# Mutating an antibody against a phage head-tail connector protein

The target is a phage gp6-like head-tail connector protein from Bacillota: MIPMPELRTKLRKLLDEQIPAGGSDADTRFLDADIDELLNEATNIYEAAATGWTLKAAMLQRELGQVESYSVGQERYDMRKLQDMVNYALKMAETYSRMAASSMGSVILRIQPPEVL

The starting antibody Fv, numbered sequentially along each chain, is: VH: EVQLQESGPSLVKPSQTLSLTCSVTGDSVTRGNWSWIRKFPGNKLEYMGYINYGGSTNYHPSLKSRISITRDTSKNQHYLQLSSVTTEDTATYYCANTGKGYWGEGTLVTVSA VL: DIVLTQSPATLSVTPGDSVSLSCRASQSVYYKLHWYQQKSHESPRLLIKYAVIRLSGIPSRFSGSGSGTDFTLSINSVETEDFGMYFCQQRGSFPYTFGGGTKLEIK

Predicted starting complex, target first:
Amino acid sequence: MIPMPELRTKLRKLLDEQIPAGGSDADTRFLDADIDELLNEATNIYEAAATGWTLKAAMLQRELGQVESYSVGQERYDMRKLQDMVNYALKMAETYSRMAASSMGSVILRIQPPEVL
Amino acid sequence: EVQLQESGPSLVKPSQTLSLTCSVTGDSVTRGNWSWIRKFPGNKLEYMGYINYGGSTNYHPSLKSRISITRDTSKNQHYLQLSSVTTEDTATYYCANTGKGYWGEGTLVTVSA
Amino acid sequence: DIVLTQSPATLSVTPGDSVSLSCRASQSVYYKLHWYQQKSHESPRLLIKYAVIRLSGIPSRFSGSGSGTDFTLSINSVETEDFGMYFCQQRGSFPYTFGGGTKLEIK
Repeated sequence: MIPMPELRTKLRKLLDEQIPAGGSDADTRFLDADIDELLNEATNIYEAAATGWTLKAAMLQRELGQVESYSVGQERYDMRKLQDMVNYALKMAETYSRMAASSMGSVILRIQPPEVL
Repeated sequence: EVQLQESGPSLVKPSQTLSLTCSVTGDSVTRGNWSWIRKFPGNKLEYMGYINYGGSTNYHPSLKSRISITRDTSKNQHYLQLSSVTTEDTATYYCANTGKGYWGEGTLVTVSA
Repeated sequence: DIVLTQSPATLSVTPGDSVSLSCRASQSVYYKLHWYQQKSHESPRLLIKYAVIRLSGIPSRFSGSGSGTDFTLSINSVETEDFGMYFCQQRGSFPYTFGGGTKLEIK
């Protein structure tokens, strides 16, 4: 897709990565250039959203792996919260993958969840 | 199905301009970043530059003085021009859209007296 | 320029072995790293984009991991068609750059 301001705003909403009031794209997981790249590589916005959520899952899994490496008692609560966020991101990636396939008819995006190390 | 095909001379003399054409079918040169990459003897790959969806270009700094990437949207083609070539420019030249994973077959260009 | 260092330069294995190919960046490229396969007399084939996303049509024995500066391509149970060159490419900062490659060859 050709990146346009309206599409950038729409994709940020689908990714739950909206720029906060008074903030900038640096306050989110995706700079405007990152959002444009996702749009440019996608055939429809749901494909871009599926890729974005898969990247978010990978980011969160890396954070979870770092916490597990240094875990002590109170960090166990943080690990469960991060795991819930990973599970949510994977569910969102799957949901948008199905919507991308329905929107394009026969186009199927194959997204592999990232492996935890 | 997207296909990219390079065309142009296989032999160029030193100091001349190397000119290559990439013909694209199945997608538009107005969508994404359309690029030239070369592979030197010894398997070293170099990303030479690209032309974006809006027609703006970005070039490898080491080539900036002698490279030009252009396009013709009506023919759905993009072009490489590399001036003042030397034997060190001998390589296999690919047109590509690496963000989408599209590559041409590649064309060997030899720079030799 | 961001330098990508691939190791090992050559990896000799028997079909059925599992292998890991390393790509290390001189500075962070976040997740903007792609893995390519190139067999003799063929164009590069994109396997993994954004470090971790396997493209449609790529066998499930291929997987990518890592972020920042350290990246790994894993091949679980190498098959005879997997022998060839493997390159990483970073797209975190222009100019985009490639690693020197790892040759996967039959032992």

All structures and outcomes here are computed predictions, not laboratory measurements.

## 1. VH p.Asn33Asp

Asn33, in CDR-H1, only grazes the target's Asn40. Changing it to aspartate leaves a stronger predicted binder, and the mutation is kept. Asp33 hydrogen-bonds to Asn40, probably because a carboxylate is a good acceptor for an amide.

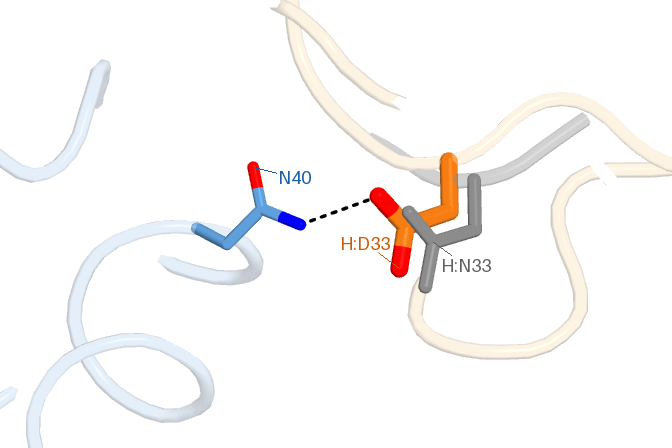
VH p.Asn33Asp beside target Asn40, with the old side chain gray, the new one orange and target residues blue. Only one of the repeated predictions is pictured each time, with dashes for its possible hydrogen bonds; the discussion ignores those that don't recur across predictions.

## 2. VL p.Tyr31Trp

Tyr31, in CDR-L1, rests on target Ala58 and Met59 and hydrogen-bonds to the Ala58 backbone. With tryptophan here, binding would probably be unchanged, so tyrosine stays for now. The larger ring covers target Phe30, Asp34, Leu55 and Met59, but the hydrogen bond goes and VL Tyr30 leaves Met59. Gains and losses seem to cancel.

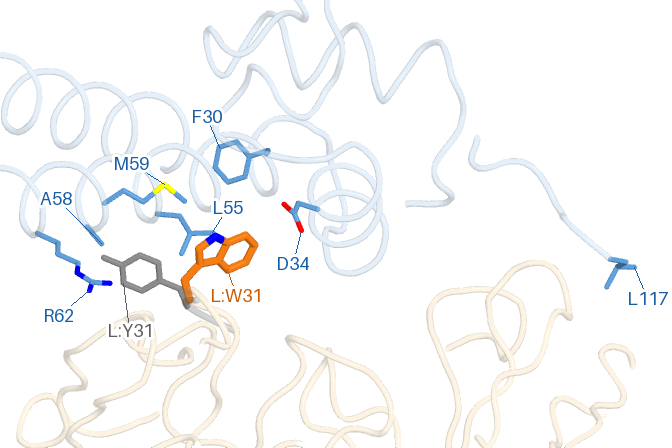
VL p.Tyr31Trp among target Phe30, Asp34, Leu55, Ala58 and Met59.

## 3. VH p.Tyr53Gly

Tyr53, in CDR-H2, lies against target Ile2 and Pro3. Glycine sharply reduces predicted binding relative to the best design so far. The mutant has no reliable docked structure, which suggests that covering this hydrophobic loop helps anchor the antibody.

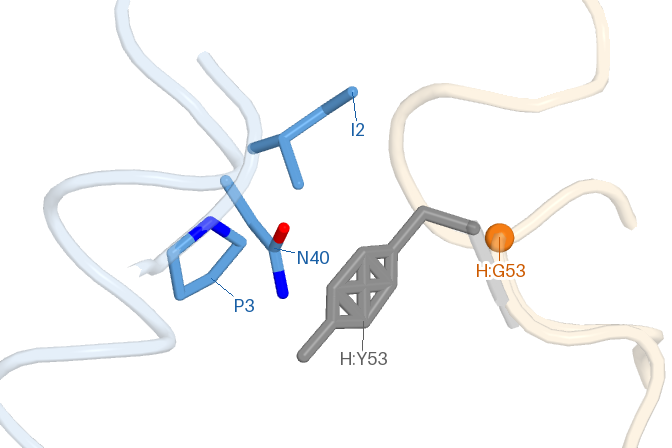
VH p.Tyr53Gly with target Ile2, Pro3 and Asn40.

## 4. VL p.Lys49His + p.Ile53Ser + p.Arg54Ser

Framework Lys49 forms a salt bridge with target Glu41. In CDR-L2, Ile53 contacts target Thr54 and Leu55, while Arg54 brushes target residues 110 to 112. The predicted verdict is a severely impaired binder, with no dependable placement. Losing both a charge pair and hydrophobic packing could explain this, though the mutations cannot be judged separately.

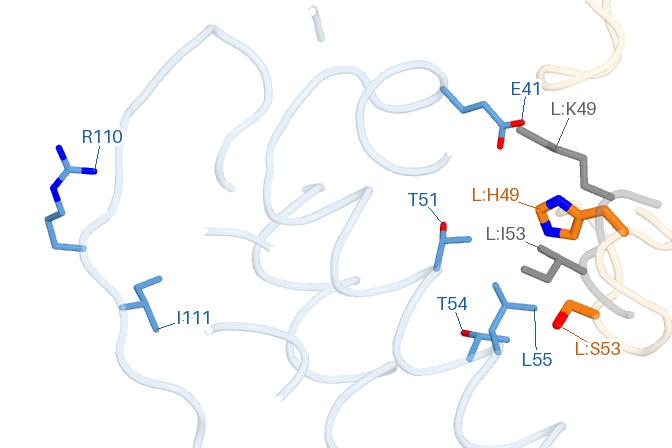
VL p.Lys49His + p.Ile53Ser near target Glu41, Thr51, Thr54 and Leu55.

## 5. VH p.Asp33Glu + VL p.Arg91Ile

VH Asp33 bonds to target Asn40, and VL Arg91, in CDR-L3, pairs with target Glu37 and Glu41. These mutations leave a much weaker predicted binder whose position is uncertain. Isoleucine cannot form salt bridges, and glutamate may be too long for the Asn40 bond. Either could be responsible.

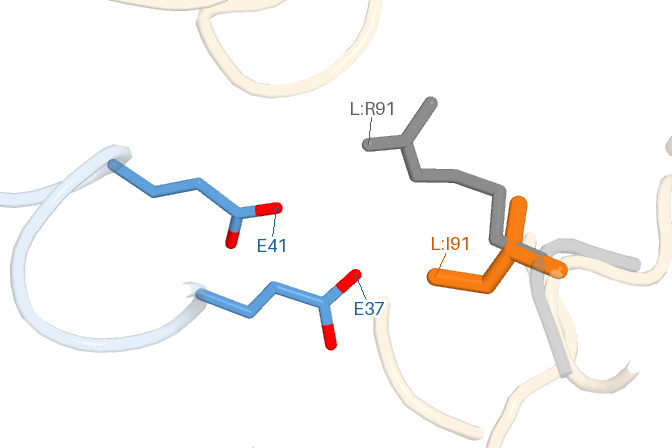
VL p.Arg91Ile, laid onto the earlier design's pose, with target Glu37 and Glu41.

## 6. VL p.Arg54Trp

Arg54 skims target Arg110, Ile111 and Gln112. With tryptophan in its place, binding would probably be compromised. Trp54 finds no lasting partner, and VL Tyr50 loses its packing on target Leu38, so the bulky ring may disturb CDR-L2.

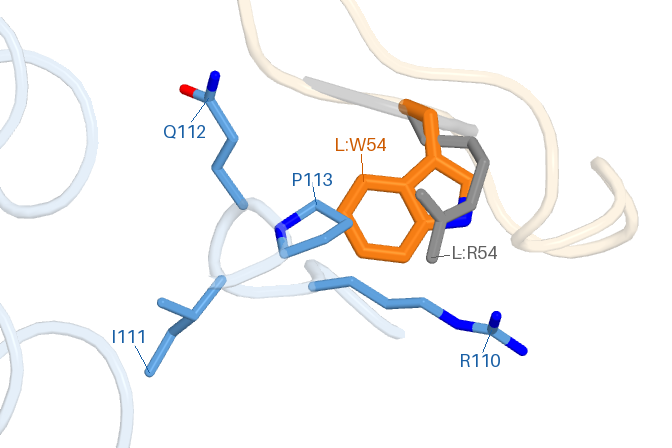
VL p.Arg54Trp near target Arg110, Ile111, Gln112 and Pro113.

## 7. VL p.Tyr31Trp + p.Leu33Gly + p.Arg54Lys

Tyr31 contacts target Ala58 and Met59, Leu33 makes no steady contact, and Arg54 just reaches the target's tail. Together the mutations improve predicted binding, and all are carried forward.

Trp31 again covers target Phe30, Asp34, Leu55 and Met59, while VL Tyr30 leaves Met59 and VL Tyr50 leaves Leu38. Tryptophan alone was neutral, so the gain presumably needs Gly33, Lys54 or both. Neither holds the target, and the contacts do not explain their effect.

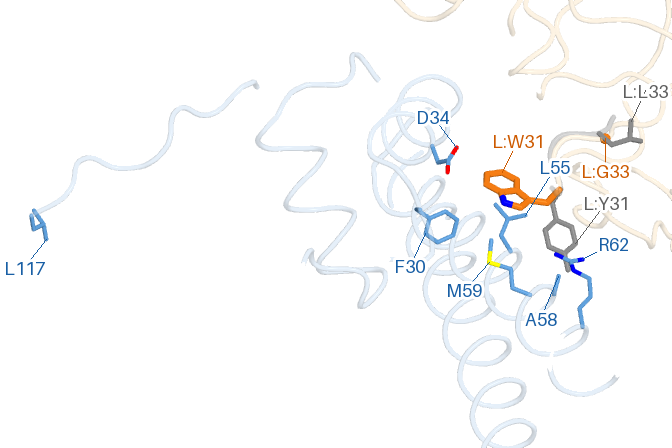
VL p.Tyr31Trp + p.Leu33Gly near target Phe30, Asp34, Leu55 and Met59.

## 8. VH p.Arg31Leu + VL p.Gly92Tyr

VH Arg31, in CDR-H1, lightly touches target Ile2 and Asn40, and VL Gly92, in CDR-L3, has no stable contact. The verdict is an improved predicted binder, now the best design so far. Leu31 settles against Ile2, a natural hydrophobic match. Tyr92 makes no steady contact, although an indirect contribution cannot be excluded.

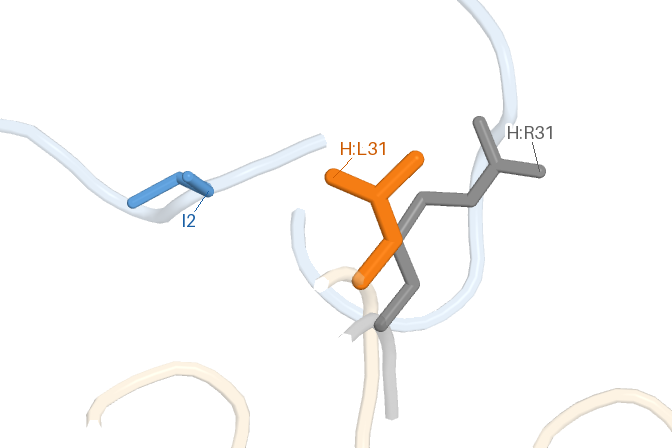
VH p.Arg31Leu beside target Ile2.

## 9. VH p.Thr30Ile + p.Leu31Tyr + p.Tyr53Ala

All three positions face target Ile2: Thr30 grazes it, Leu31 packs against it, and Tyr53 covers it along with Pro3. The mutations leave a weaker predicted binder.

Ile30 and Tyr31 preserve the old contacts, but Ala53 loses its hold. VL Arg91 also loses its bridge to target Glu37, and VL Ser67 its packing on target Arg62. Given the glycine result, the missing ring at 53 is the likeliest cause.

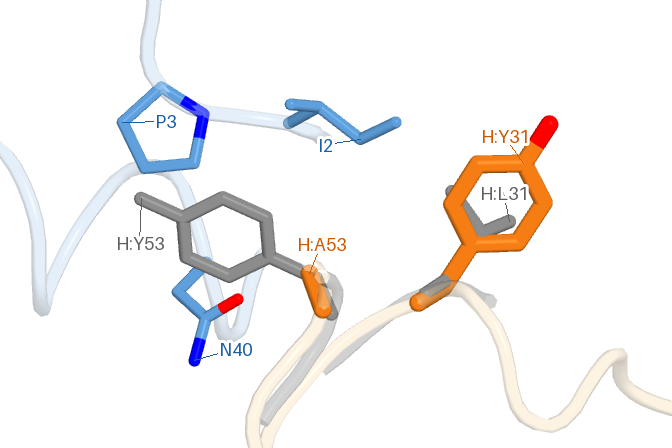
VH p.Leu31Tyr + p.Tyr53Ala with target Ile2, Pro3 and Asn40.

## 10. VL p.Trp31Met + p.Ser56Asp

Trp31 spans target Phe30, Asp34, Leu55 and Met59, while Ser56, in CDR-L2, has no steady partner. With both replaced, binding would probably suffer.

Met31 retains only Leu55, and Asp56 gains nothing. The bridges from VL Lys49 to target Glu41 and from VL Arg91 to target Glu37 disappear. Reduced coverage may be to blame, as may extra negative charge against an acidic target.

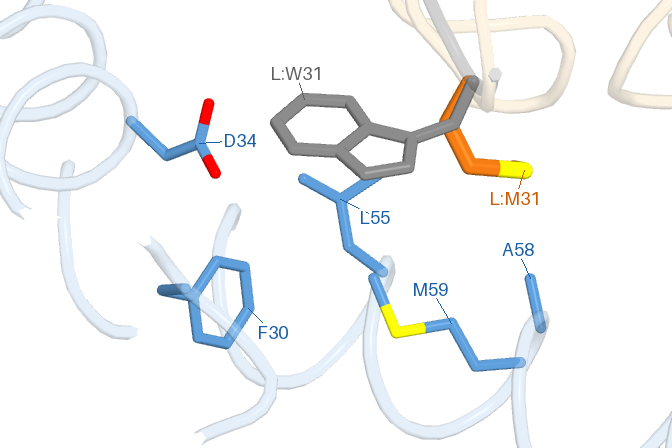
VL p.Trp31Met among target Phe30, Asp34, Leu55 and Met59.

## 11. VH p.Gly32Tyr

Gly32, in CDR-H1, hydrogen-bonds to target Asn40 through its backbone. Tyrosine reduces predicted binding. It only brushes Asn40, and VH Asp33 loses its own bond there. New hydrogen bonds from VH Lys100 to target Thr43 and the Glu41 backbone do not compensate. Glycine probably lets the loop approach Asn40 closely.

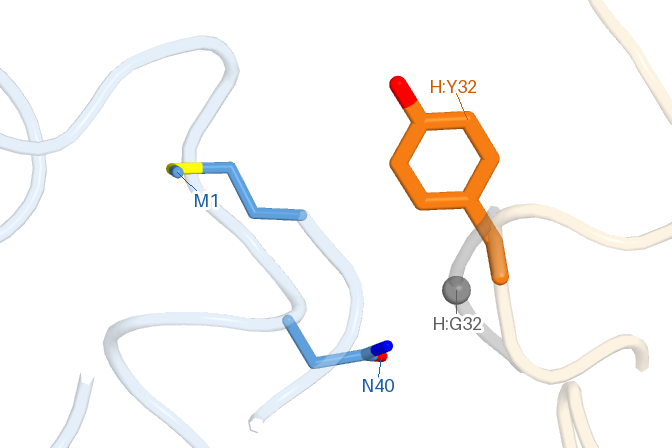
VH p.Gly32Tyr near target Met1 and Asn40.

## 12. VH p.Gly32Tyr + p.Tyr53Asp + p.Gly99Arg

Gly32 bonds to target Asn40, Tyr53 covers target Ile2 and Pro3, and Gly99, in CDR-H3, grazes target Glu41. The predicted verdict is a badly impaired binder with no trustworthy docking. The drop exceeds that of p.Gly32Tyr alone, so Asp53, Arg99 or both likely add to it.

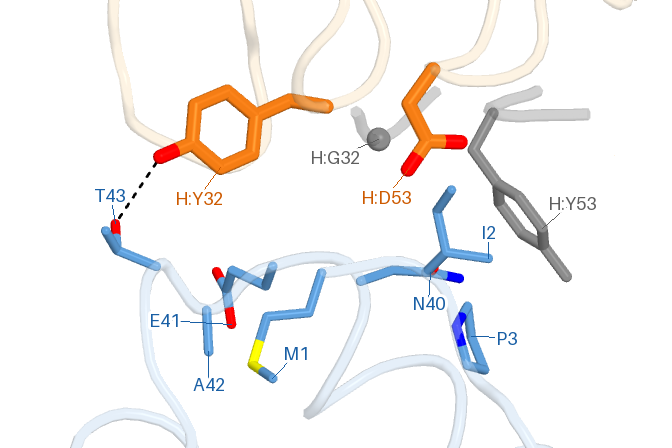
VH p.Gly32Tyr + p.Tyr53Asp near target Ile2, Pro3, Asn40 and Glu41.

## 13. VL p.Lys54Leu

Lys54 has no persistent contact with the target. Leucine leaves an about equally good predicted binder, and lysine is retained. Leu54 also finds no partner. The VL Lys49 bridge to target Glu41 and VL Ser67 packing on target Arg62 vanish at no clear cost. Position 54 apparently needs no charge, though tryptophan suited it poorly.

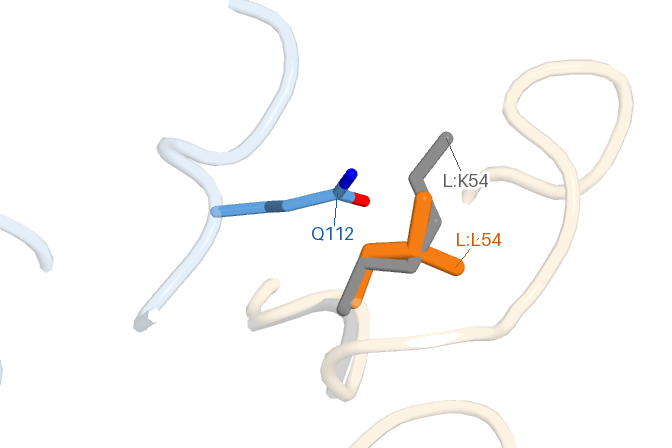
VL p.Lys54Leu near target Gln112.

## 14. VL p.Ile53Val

Ile53 sits against target Thr51, Thr54 and Leu55. With valine, binding would probably improve, and this becomes the best design so far.

Val53 keeps the same partners. VL Tyr50 regains target Leu38 and VH Tyr53 reaches target Asn40, though VL Ser67 packs less on target Arg62. Removing a single carbon may let the antibody seat more snugly against the helix.

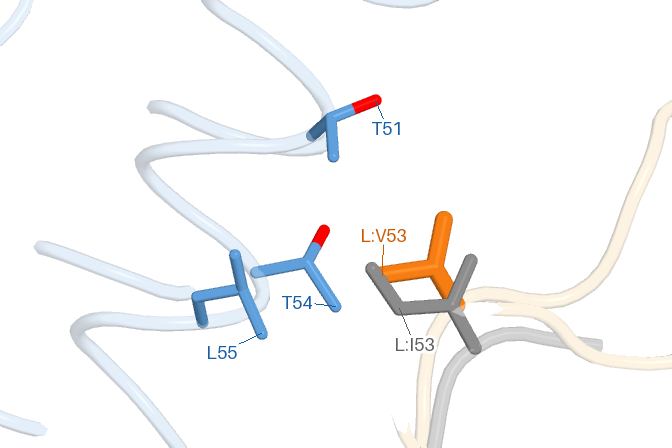
VL p.Ile53Val against target Thr51, Thr54 and Leu55.

## 15. VH p.Tyr53Asp

Tyr53 now contacts target Ile2, Pro3 and Asn40. Aspartate lowers predicted binding. It hardly reaches Ile2 and Pro3, and VH Asp33 loses its bond to Asn40. Like glycine and alanine, it probably offers too little nonpolar surface for this loop.

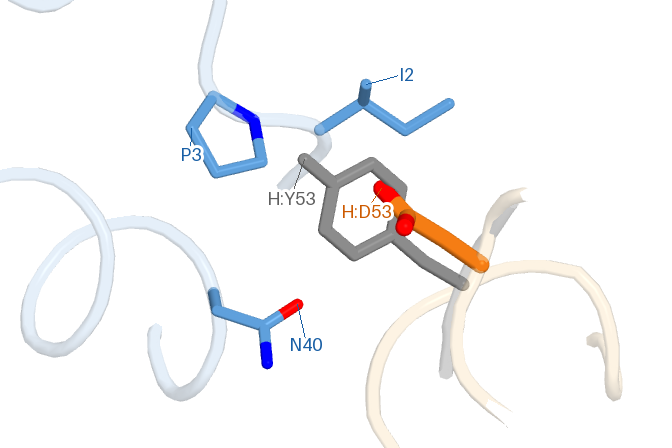
VH p.Tyr53Asp with target Ile2, Pro3 and Asn40.

## 16. VH p.Lys100Pro + VL p.Trp31Tyr + VL p.Val53Ile

VH Lys100, in CDR-H3, lies against target Glu41. VL Trp31 covers target Phe30, Asp34, Leu55 and Met59, and VL Val53 meets target Thr51, Thr54 and Leu55. The predicted verdict is a greatly impaired binder that cannot be reliably placed.

Both VL residues were tolerated in earlier designs, so suspicion falls on proline, which removes a charge and constrains the loop. It was not tested alone, however.

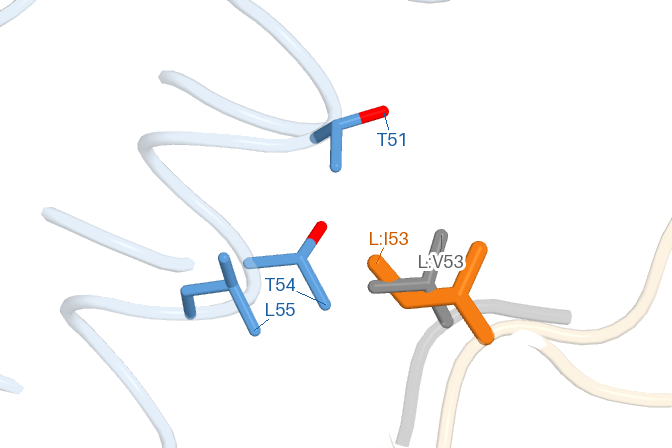
VL p.Val53Ile against target Thr51, Thr54 and Leu55.

## The best design

Mutant 14 is the best overall, with a confidently modelled interface and far better predicted binding than the start. It carries VH p.Arg31Leu + p.Asn33Asp and VL p.Tyr31Trp + p.Leu33Gly + p.Ile53Val + p.Arg54Lys + p.Gly92Tyr.

Its sequence is: VH: EVQLQESGPSLVKPSQTLSLTCSVTGDSVTLGDWSWIRKFPGNKLEYMGYINYGGSTNYHPSLKSRISITRDTSKNQHYLQLSSVTTEDTATYYCANTGKGYWGEGTLVTVSA VL: DIVLTQSPATLSVTPGDSVSLSCRASQSVYWKGHWYQQKSHESPRLLIKYAVVKLSGIPSRFSGSGSGTDFTLSINSVETEDFGMYFCQQRYSFPYTFGGGTKLEIK

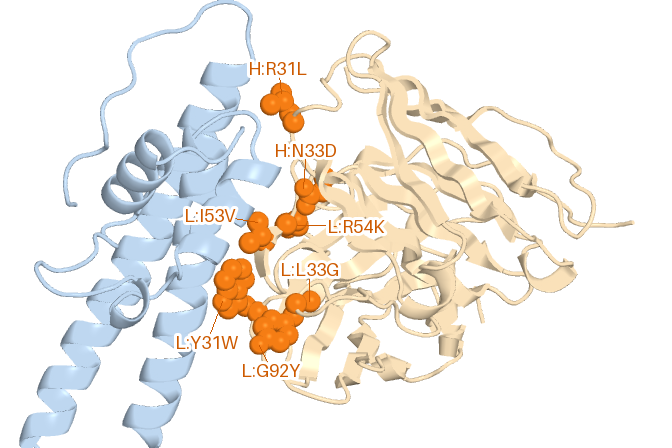
The final complex, with the target pale blue, the binder pale orange and side chains that differ from the start as orange spheres.

## What this target wants

The predictions favor positive charges facing the target's acidic Asp34, Glu37 and Glu41. VL Lys32, Lys49 and Arg91 supply salt bridges, VL Tyr50 adds hydrogen bonds and packing, and VH Lys100 rests against Glu41.

Around target Ile2 and Pro3, they favor a ring at VH 53, with leucine at VH 31 alongside. Target Asn40 is best met by glycine at VH 32 and aspartate at VH 33. On the helix bearing target Thr51, Thr54, Leu55 and Met59, they favor compact valine at VL 53 and an aromatic residue at VL 31.

They argue against small or acidic residues at VH 53 and bulky rings at VH 32 or VL 54. Removing the positive charges around target Glu41 also looks risky, although that evidence comes only from combined mutations.